# Editing a nanobody against a (4Fe-4S)-binding protein

The target was a (4Fe-4S)-binding protein from Syntrophobacterales bacterium CG23_combo_of_CG06-09_8_20_14_all_48_27.

Target sequence: MKGSDFCLLVTEPTPFGLNDLKLAVEMVRKLGVPLGVLINCSDIGDRKVWQYCEIEKIPLLMEIPFERRIAVAYSKGVPLVEEIPEYRKRFQDLYCHMENKVREKSE

Starting nanobody (each chain is numbered sequentially as shown): EVQLVESGGGLVQPGGSLRLSCVGSGRMSDIAYMGWYRQAPGQEPEFLARIFNVGSIRYADSVKGRFTISRDLAKSTVYLQMDYLKPEDTAVYYCNAQEFLEGDVAWGQGTQVTVSS

Here is the predicted structure of the unmutated complex.
Amino acid sequence: MKGSDFCLLVTEPTPFGLNDLKLAVEMVRKLGVPLGVLINCSDIGDRKVWQYCEIEKIPLLMEIPFERRIAVAYSKGVPLVEEIPEYRKRFQDLYCHMENKVREKSE
Amino acid sequence: EVQLVESGGGLVQPGGSLRLSCVGSGRMSDIAYMGWYRQAPGQEPEFLARIFNVGSIRYADSVKGRFTISRDLAKSTVYLQMDYLKPEDTAVYYCNAQEFLEGDVAWGQGTQVTVSS
Repeated sequence: MKGSDFCLLVTEPTPFGLNDLKLAVEMVRKLGVPLGVLINCSDIGDRKVWQYCEIEKIPLLMEIPFERRIAVAYSKGVPLVEEIPEYRKRFQDLYCHMENKVREKSE
Repeated sequence: EVQLVESGGGLVQPGGSLRLSCVGSGRMSDIAYMGWYRQAPGQEPEFLARIFNVGSIRYADSVKGRFTISRDLAKSTVYLQMDYLKPEDTAVYYCNAQEFLEGDVAWGQGTQVTVSS
């Protein structure tokens, strides 16, 4: 039974993506939950999301190019990722890694 | 903490190849990504390539097709294979790594690559 969560924030390198990311980071940090970022459509737009993450020391966990872009929906605070077969194992590995690091930090 | 040491730099003729290595020590199991940057005198650092913990890779457009990043997890080592080198690739090449959860970024001391006839 898990007592801790990790928040994976998905954004895009657009002005709206950056603004939403900043708001989400403020909220998640007030909850005291560790967080990391996945940049969707990472090969378009500008570099401001990367700059923000660097300044704020936010772990960058994955980049997905526009051609393989994902659709993300949240259900009860857990992201749901549409099936993209070539990325399925990578997402599974990412979630396992995130859970292990949260468990280690909480102990 | 994570410590990084680059090696493999040197003098090479245009059209030649070099393979850089970056050996990490310390808490290497806590790494979100490792990557390569370069910096020529008087210029800002330029991103080249990044390999994430989950194995995905990103290249800068300027080196796509000529540079290849790879890793050996057992040796805590990341490589940069540089092919078809040009004089404009002359720079100090740096390895970096970002820690998982805390987000701190470690940098190596750099290795000089000089492409000259």

All structures and outcomes here came from computation, not from measurement at the bench.

1. R50I+R58L, in CDR2, was predicted to bind more weakly than the starting nanobody, which served as the baseline. Both edits exchanged a positively charged arginine for a hydrophobic side chain. Neither design could be placed reliably on the target, so no contacts were available to explain the difference. Both arginines stayed.

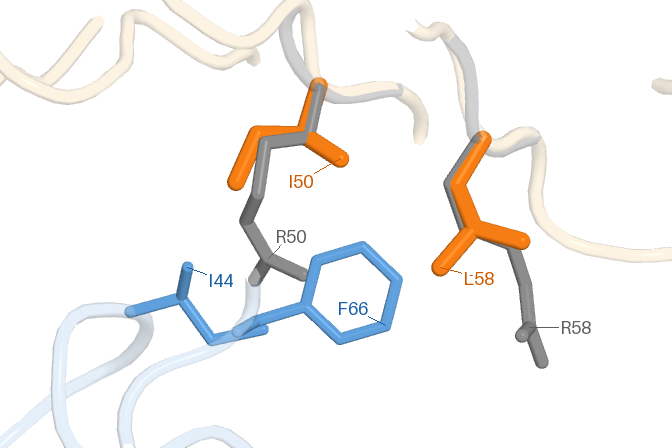
R50I+R58L near target I44 and F66, with the old binder laid onto the new pose, old side chains in gray, new ones in orange and target residues in blue. Only one of the repeated predictions is pictured each time, with dashes for its possible hydrogen bonds; the text counts only contacts that most of the models share.

2. S29D+L101S, in CDR1 and CDR3, was predicted to bind more tightly. Unlike the baseline, this variant had a credible position on the target. Binder D29 formed a backbone hydrogen bond with target K101, although it also lay near the like charge of target E104, and binder S101 only grazed target K101. The hydrogen bond may have helped, but the effects of the two edits could not be separated. The variant became the baseline.

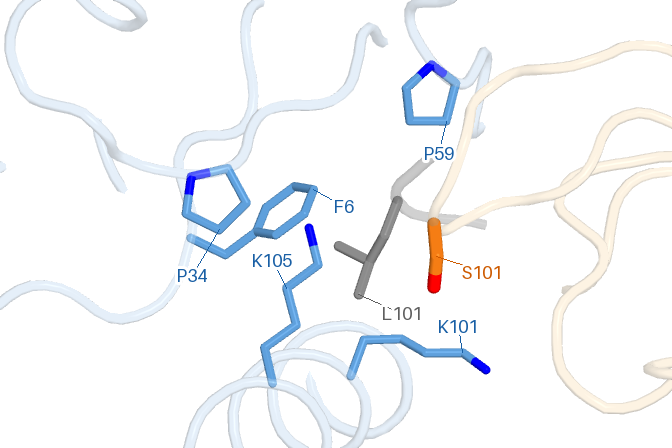
L101S with target F6, P34, P59, K101 and K105.

3. The CDR2 pair N53V+S56D was predicted to be beneficial. Binder V53 rested against target H97, as the asparagine had. Binder D56 kept the serine's contact with target R90 and added a salt bridge to it. Pairing a carboxylate with that arginine plausibly outweighed the loss of a hydrogen bond between binder R58 and target S42, though the valine may also have contributed. Both edits were carried forward.

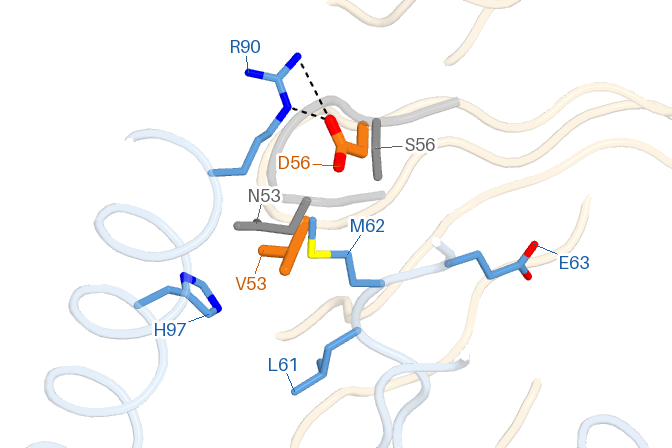
N53V+S56D with target L61, M62, E63, R90 and H97.

4. With D30E+D104L, predicted binding was much weaker. In the baseline, binder D30 in CDR1 formed a salt bridge with target K101, and binder D104 in CDR3 lay against target K57 and formed another. The variant had no dependable placement. Glutamate kept the first charge on a longer arm, while leucine removed the second, so either ion pair may have been disrupted. The edits were dropped.

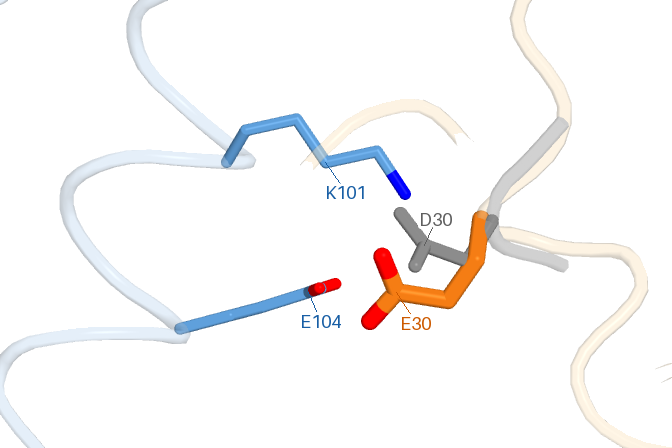
D30E beside target K101 and E104.

5. I31L+S101L, which returned CDR3 position 101 to its original leucine, was predicted to bind more tightly. Binder residue 31 in CDR1 had no consistent target contact in either form. Whereas binder S101 had only brushed target K105, L101 nestled against target F6, K101 and K105, whose ring and long hydrocarbon stems can suit a nonpolar partner. Binder R27 also gained a salt bridge to target E104, and binder D29 gained packing and a backbone hydrogen bond with target H97. This hinted that serine had not driven the gain in variant 2, although neither comparison isolated it. Both edits entered the baseline.

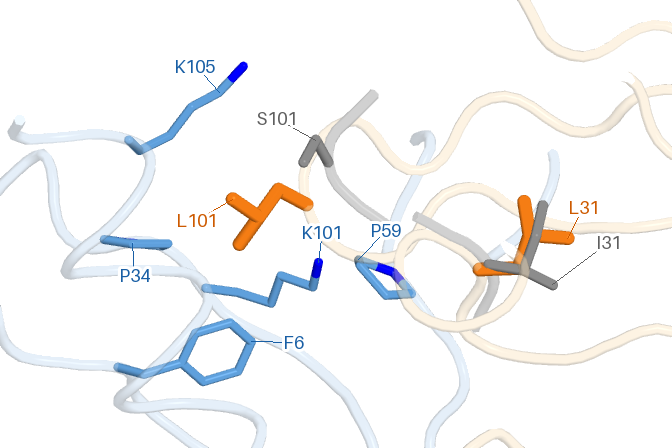
I31L+S101L with target F6, P34, P59, K101 and K105.

6. V54T, alone in CDR2, was predicted to be neutral. Binder V54 had touched target D93 and L94, and the similarly shaped but more polar threonine kept only L94. Binder D29 lost its backbone hydrogen bond to target K101, and binder F100 and L101 lost contact with target F6. These losses had little apparent cost, for reasons the contacts did not reveal. The baseline kept valine.

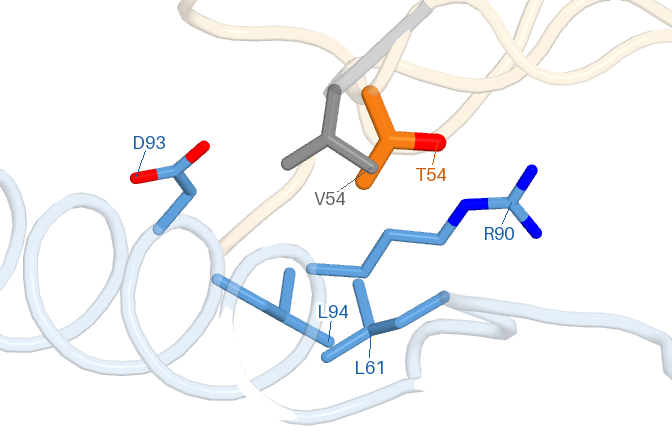
V54T with target L61, R90, D93 and L94.

7. F52N+G103Y was predicted to be strongly deleterious. Binder F52 in CDR2 had lain across target L60, L61, M62 and E63, while binder G103 in CDR3 had made glancing contact with target K57 and P59. The variant could not be positioned with confidence. Asparagine lacked the broad nonpolar face of the ring, and tyrosine may have crowded or stiffened a loop that had held glycine. Neither edit was kept.

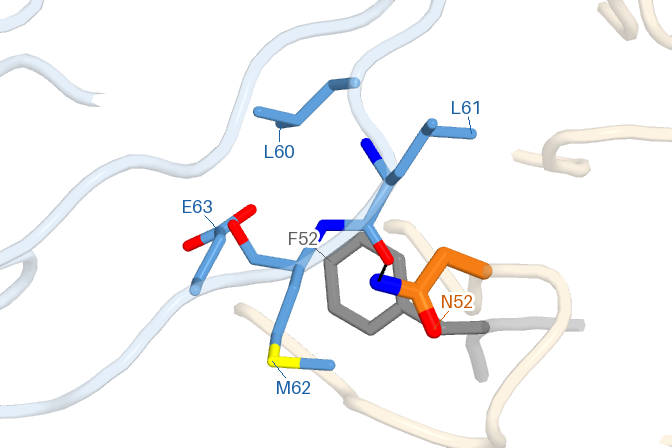
F52N beside target L60, L61, M62 and E63.

8. The CDR3 variant Q98K+D104Q was predicted to bind far more weakly. Binder Q98 had hydrogen-bonded to the backbone of target I58 and L60 while touching P59, and binder D104 had paired with target K57. No reliable arrangement emerged after the edits. A glutamine amide can both donate and accept hydrogen bonds, whereas a lysine side chain only donates, so the backbone pairing probably suffered. Position 104 also lost its charge, as in variant 4. The baseline stood.

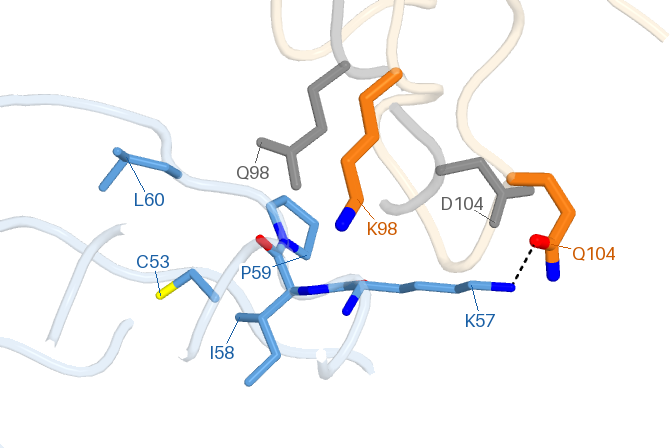
Q98K+D104Q with target C53, K57, I58, P59 and L60.

9. For F52I+F100Y, the prediction was much weaker binding. Binder F100 in CDR3 had sat among target F6, L61, H97, M98 and K101, and binder F52 had covered target L60 through E63. The variant had no trustworthy pose. A tyrosine hydroxyl may have fitted poorly in those largely nonpolar surroundings, or branched isoleucine may have been a poor substitute for the flat ring at 52. Both edits were discarded.

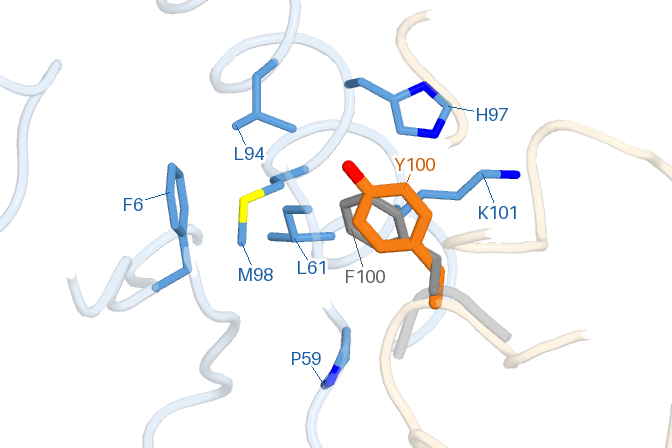
F100Y among target F6, P59, L61, L94, H97, M98 and K101.

10. D29N+F52L was predicted to be highly deleterious. Binder N29 still touched target H97 but lost the aspartate's salt bridge to target K101 and its backbone hydrogen bonds to both residues. Binder L52 reached the same four target residues as phenylalanine, while binder D104 no longer lay against target K57. New contacts appeared, from binder A32, D56 and F100 to target P59, the E63 backbone and L94 respectively, but did not compensate. The lost bonds at 29 offered the most visible explanation, though leucine may also have fitted less well. The baseline was unchanged.

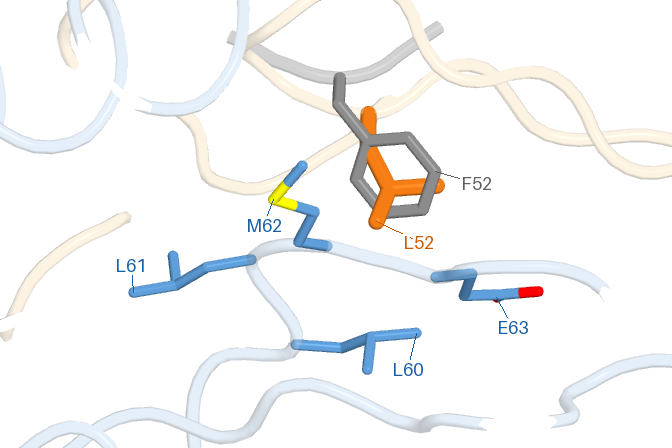
F52L alongside target L60, L61, M62 and E63.

11. D30P+R50P was predicted to bind much more weakly. Binder D30 and R50 had formed salt bridges with target K101 and E63 respectively, and R50 had also touched target L60. The variant's position on the target was unresolved. Each old residue had been near a like charge, target E104 or R47, but any relief was presumably outweighed by losing both ion pairs or by proline's constraints on the backbone. The prolines were not retained.

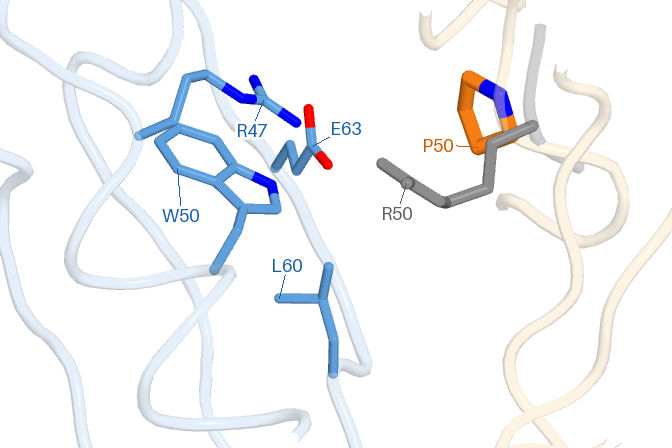
R50P with target R47, W50, L60 and E63, the variant laid onto the earlier design's pose.

12. A32L+V105N, in CDR1 and CDR3, was predicted to be strongly deleterious. Binder A32 had sat just within reach of target P59, L60 and L61, and leucine pressed against P59 and L61. Binder N105 contacted target E54, where valine had had no steady partner, and binder W107 gained a hydrogen bond to E54. However, binder F100 lost target F6 and L61, and binder R27 lost its salt bridge to target E104. Extra bulk at 32 may have displaced neighboring loops, showing how a local gain could cost contacts elsewhere. The variant was set aside.

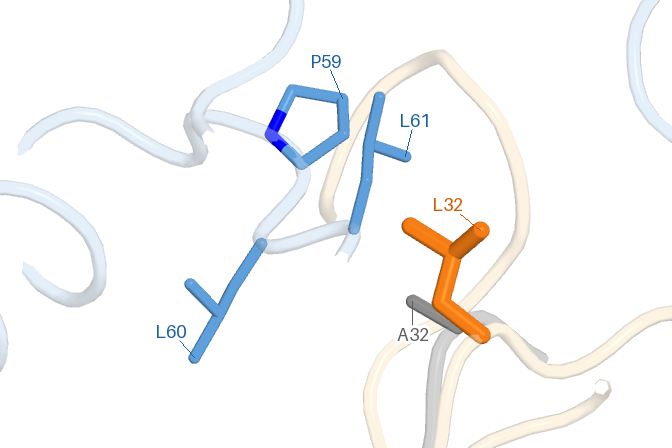
A32L next to target P59, L60 and L61.

13. Far weaker binding was predicted for F52Q+V105Y. Binder Q52 only skimmed the target stretch from L60 to E63 that phenylalanine had covered closely. Binder Y105 gained a contact with target E54, which was evidently not enough. Looser packing at 52 was the likelier cause, consistent with the other variants that replaced this ring, though each carried a second edit. The baseline kept F52 and V105.

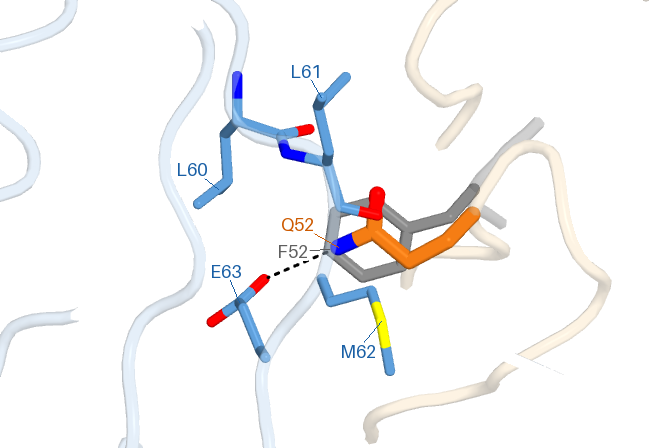
F52Q with target L60, L61, M62 and E63.

14. F100L, a single CDR3 edit, was predicted to bind more tightly. Phenylalanine had contacted target F6, L61, H97, M98 and K101, whereas leucine kept only M98 and K101. The adjacent binder L101 gained target V102. In CDR1, D30 was no longer close to the like charge of target E104, but R27 lost its salt bridge to E104 and D29 its backbone hydrogen bond to target K101. The gain belonged to this edit, though the contacts did not fully explain it. The smaller side chain perhaps let CDR3 settle more comfortably against the target helix. This variant became the baseline.

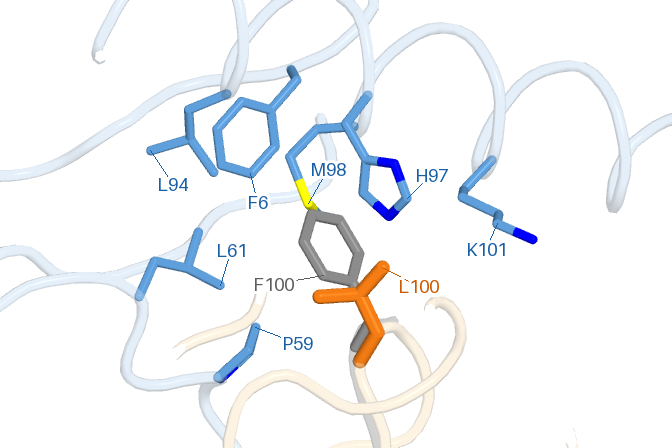
F100L among target F6, P59, L61, L94, H97, M98 and K101.

15. D29E+L100Y was predicted to bind far more weakly. Binder E29 made backbone hydrogen bonds to target H97 and K101 but lost the aspartate's packing against them and its salt bridge to K101. Binder Y100 added target L61 and H97 to the leucine's contacts, yet binder L101 lost target K101 and V102, and binder E102 lost its salt bridge to target K105. The larger ring may have pushed its neighbors off the helix, and keeping a negative charge at 29 did not preserve the ion pair. Neither edit was adopted.

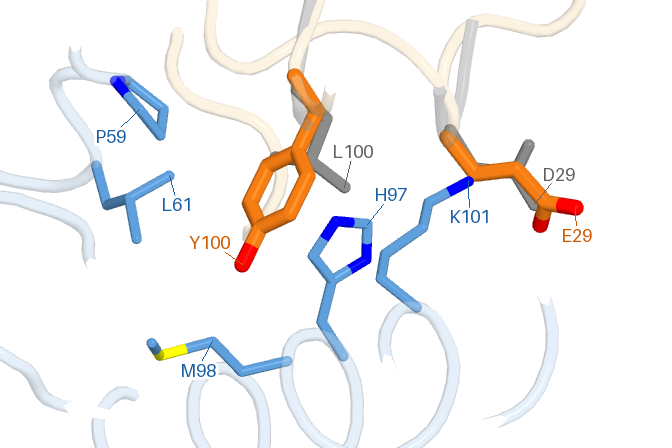
D29E+L100Y with target P59, L61, H97, M98 and K101.

16. The pair D29V+V54A was predicted to be deleterious. Binder V29 retained the backbone hydrogen bond to target H97 but gave up packing against target H97 and K101 and the salt bridge to K101. Binder A54 lost the valine's contact with target L94, probably because it was too short, and binder V105 lost target E54. Either edit could have accounted for the decline, and both were left behind.

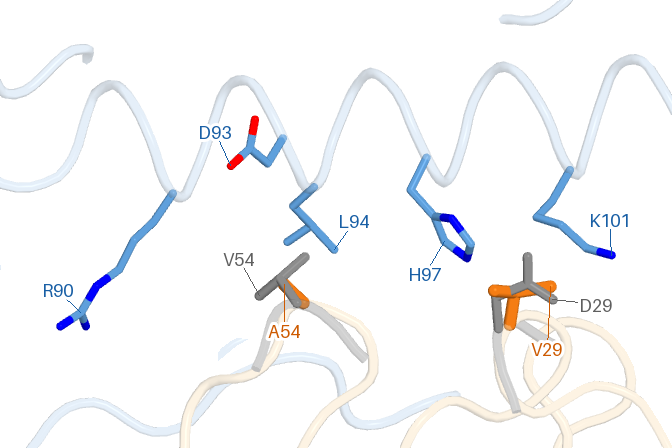
D29V+V54A with target R90, D93, L94, H97 and K101.

17. Weaker binding was predicted for L101V+E102A in CDR3. Binder L101 had spanned target K101, V102 and K105, while the shorter valine reached only K105. Binder A102 could not replace the glutamate's salt bridge to target K105 and made only faint contact with target K57. Together the edits appeared to reduce both nonpolar and electrostatic contact with this helix. The baseline remained in place.

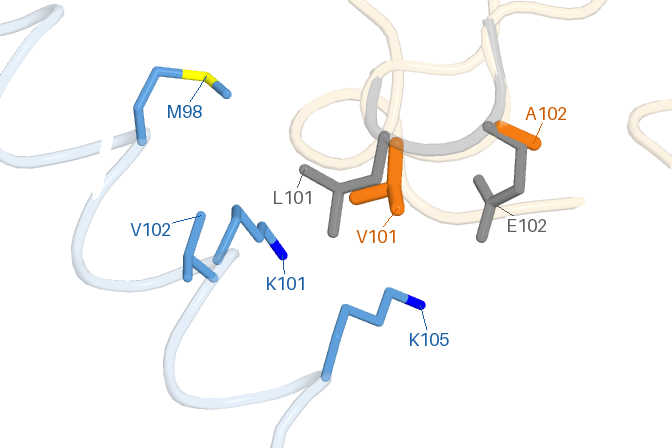
L101V+E102A beside target M98, K101, V102 and K105.

18. F52N+R58Q, both in CDR2, was predicted to be strongly deleterious. Binder N52 traded the ring's contact with target L60 through E63 for a hydrogen bond to the L61 backbone. Binder Q58 stayed against target E63, as arginine had, and added a hydrogen bond to its backbone. The new bonds were apparently a poor exchange for broad nonpolar packing, though removing a positive charge near E63 may also have mattered. The edits were not carried forward.

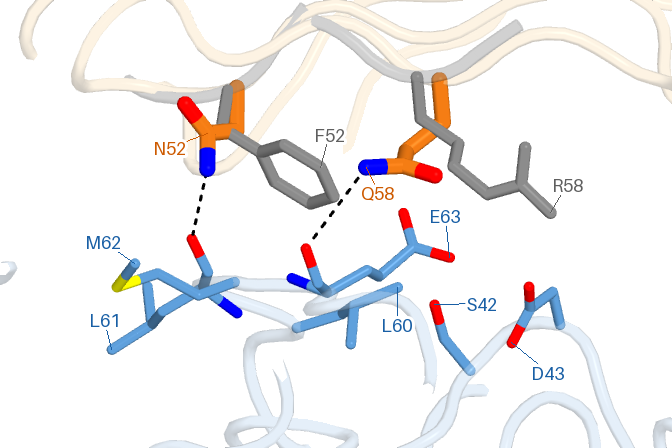
F52N+R58Q with target S42, D43, L60, L61, M62 and E63.

19. Y33S+E99N, in CDR1 and CDR3, was predicted to bind more weakly. Binder Y33 had leaned on target L60, whereas serine found no lasting contact. Binder residue 99 made only marginal contact with target P59 in either form. Elsewhere, binder R50 lost its salt bridge to target E63 and its proximity to target R47, binder L101 lost target V102, and binder D30 came near the like charge of target E104. Removing the tyrosine may have uncovered L60 and unsettled nearby contacts, though E99N could have shared responsibility. Neither edit was kept.

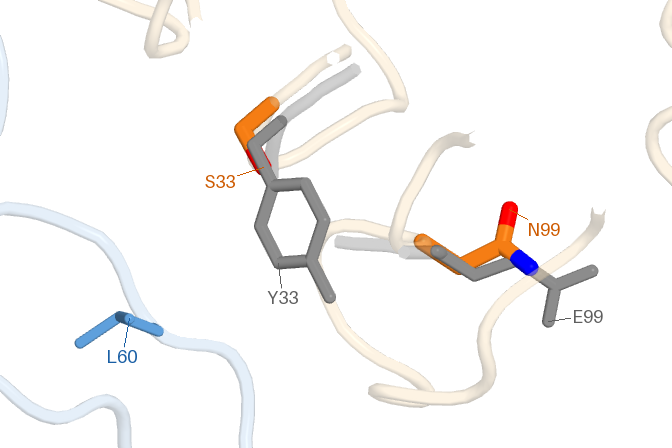
Y33S+E99N with target L60.

The best design overall was variant 14, which carried S29D+I31L+N53V+S56D+F100L relative to the start, with position 101 restored to leucine. It was predicted to bind far more tightly than the starting nanobody, and its interface was modelled with confidence.

Final sequence: EVQLVESGGGLVQPGGSLRLSCVGSGRMDDLAYMGWYRQAPGQEPEFLARIFVVGDIRYADSVKGRFTISRDLAKSTVYLQMDYLKPEDTAVYYCNAQELLEGDVAWGQGTQVTVSS

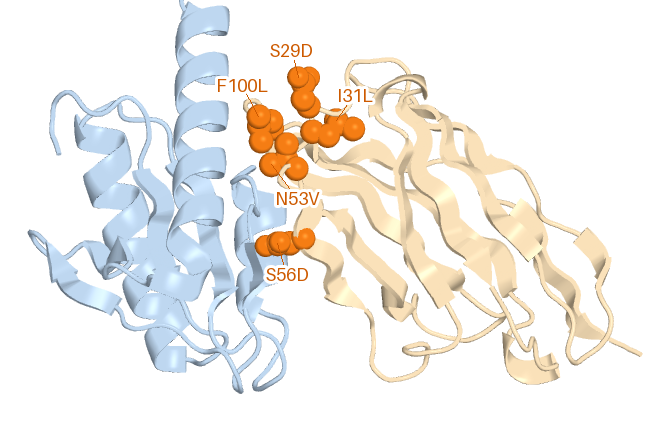
The whole final complex, with the target in pale blue, the binder in pale orange and the side chains that differ from the start as orange spheres.

Along the target segment from K57 to E63, the predictions favored a mixture of aromatic packing and well-placed polar groups. Binder F52 covered target L60 through E63, Y33 rested on L60, and a small A32 fitted beside P59. The amide of binder Q98 bonded to the target backbone, while acidic D104 and basic R50 paired with target K57 and E63 at either end.

Along the target's helical surface from R90 to K105, the predictions favored acids opposite the basic residues: binder D56 for target R90, D29 and D30 for K101, and E102 for K105. Medium-sized aliphatic side chains suited the surface between those charges, with binder V53 on target H97, V54 on L94, and L100 and L101 against M98, K101, V102 and K105. The preference for leucine over phenylalanine at 100 and the tolerance of threonine at 54 came from single edits. The other preferences were inferred from paired edits and modelled contacts.

The predictions disfavored variants that replaced binder F52, Y33 or Q98, removed the salt-bridging charges, lengthened D29 or D30, or put proline at 30 and 50. They also disfavored those with leucine at 32 or tyrosine at 100, and those that shortened V54 to alanine or L101 to valine. Overall, they favored side chains that fitted their own site while preserving the main contacts around them, even when a larger residue could touch more of the target.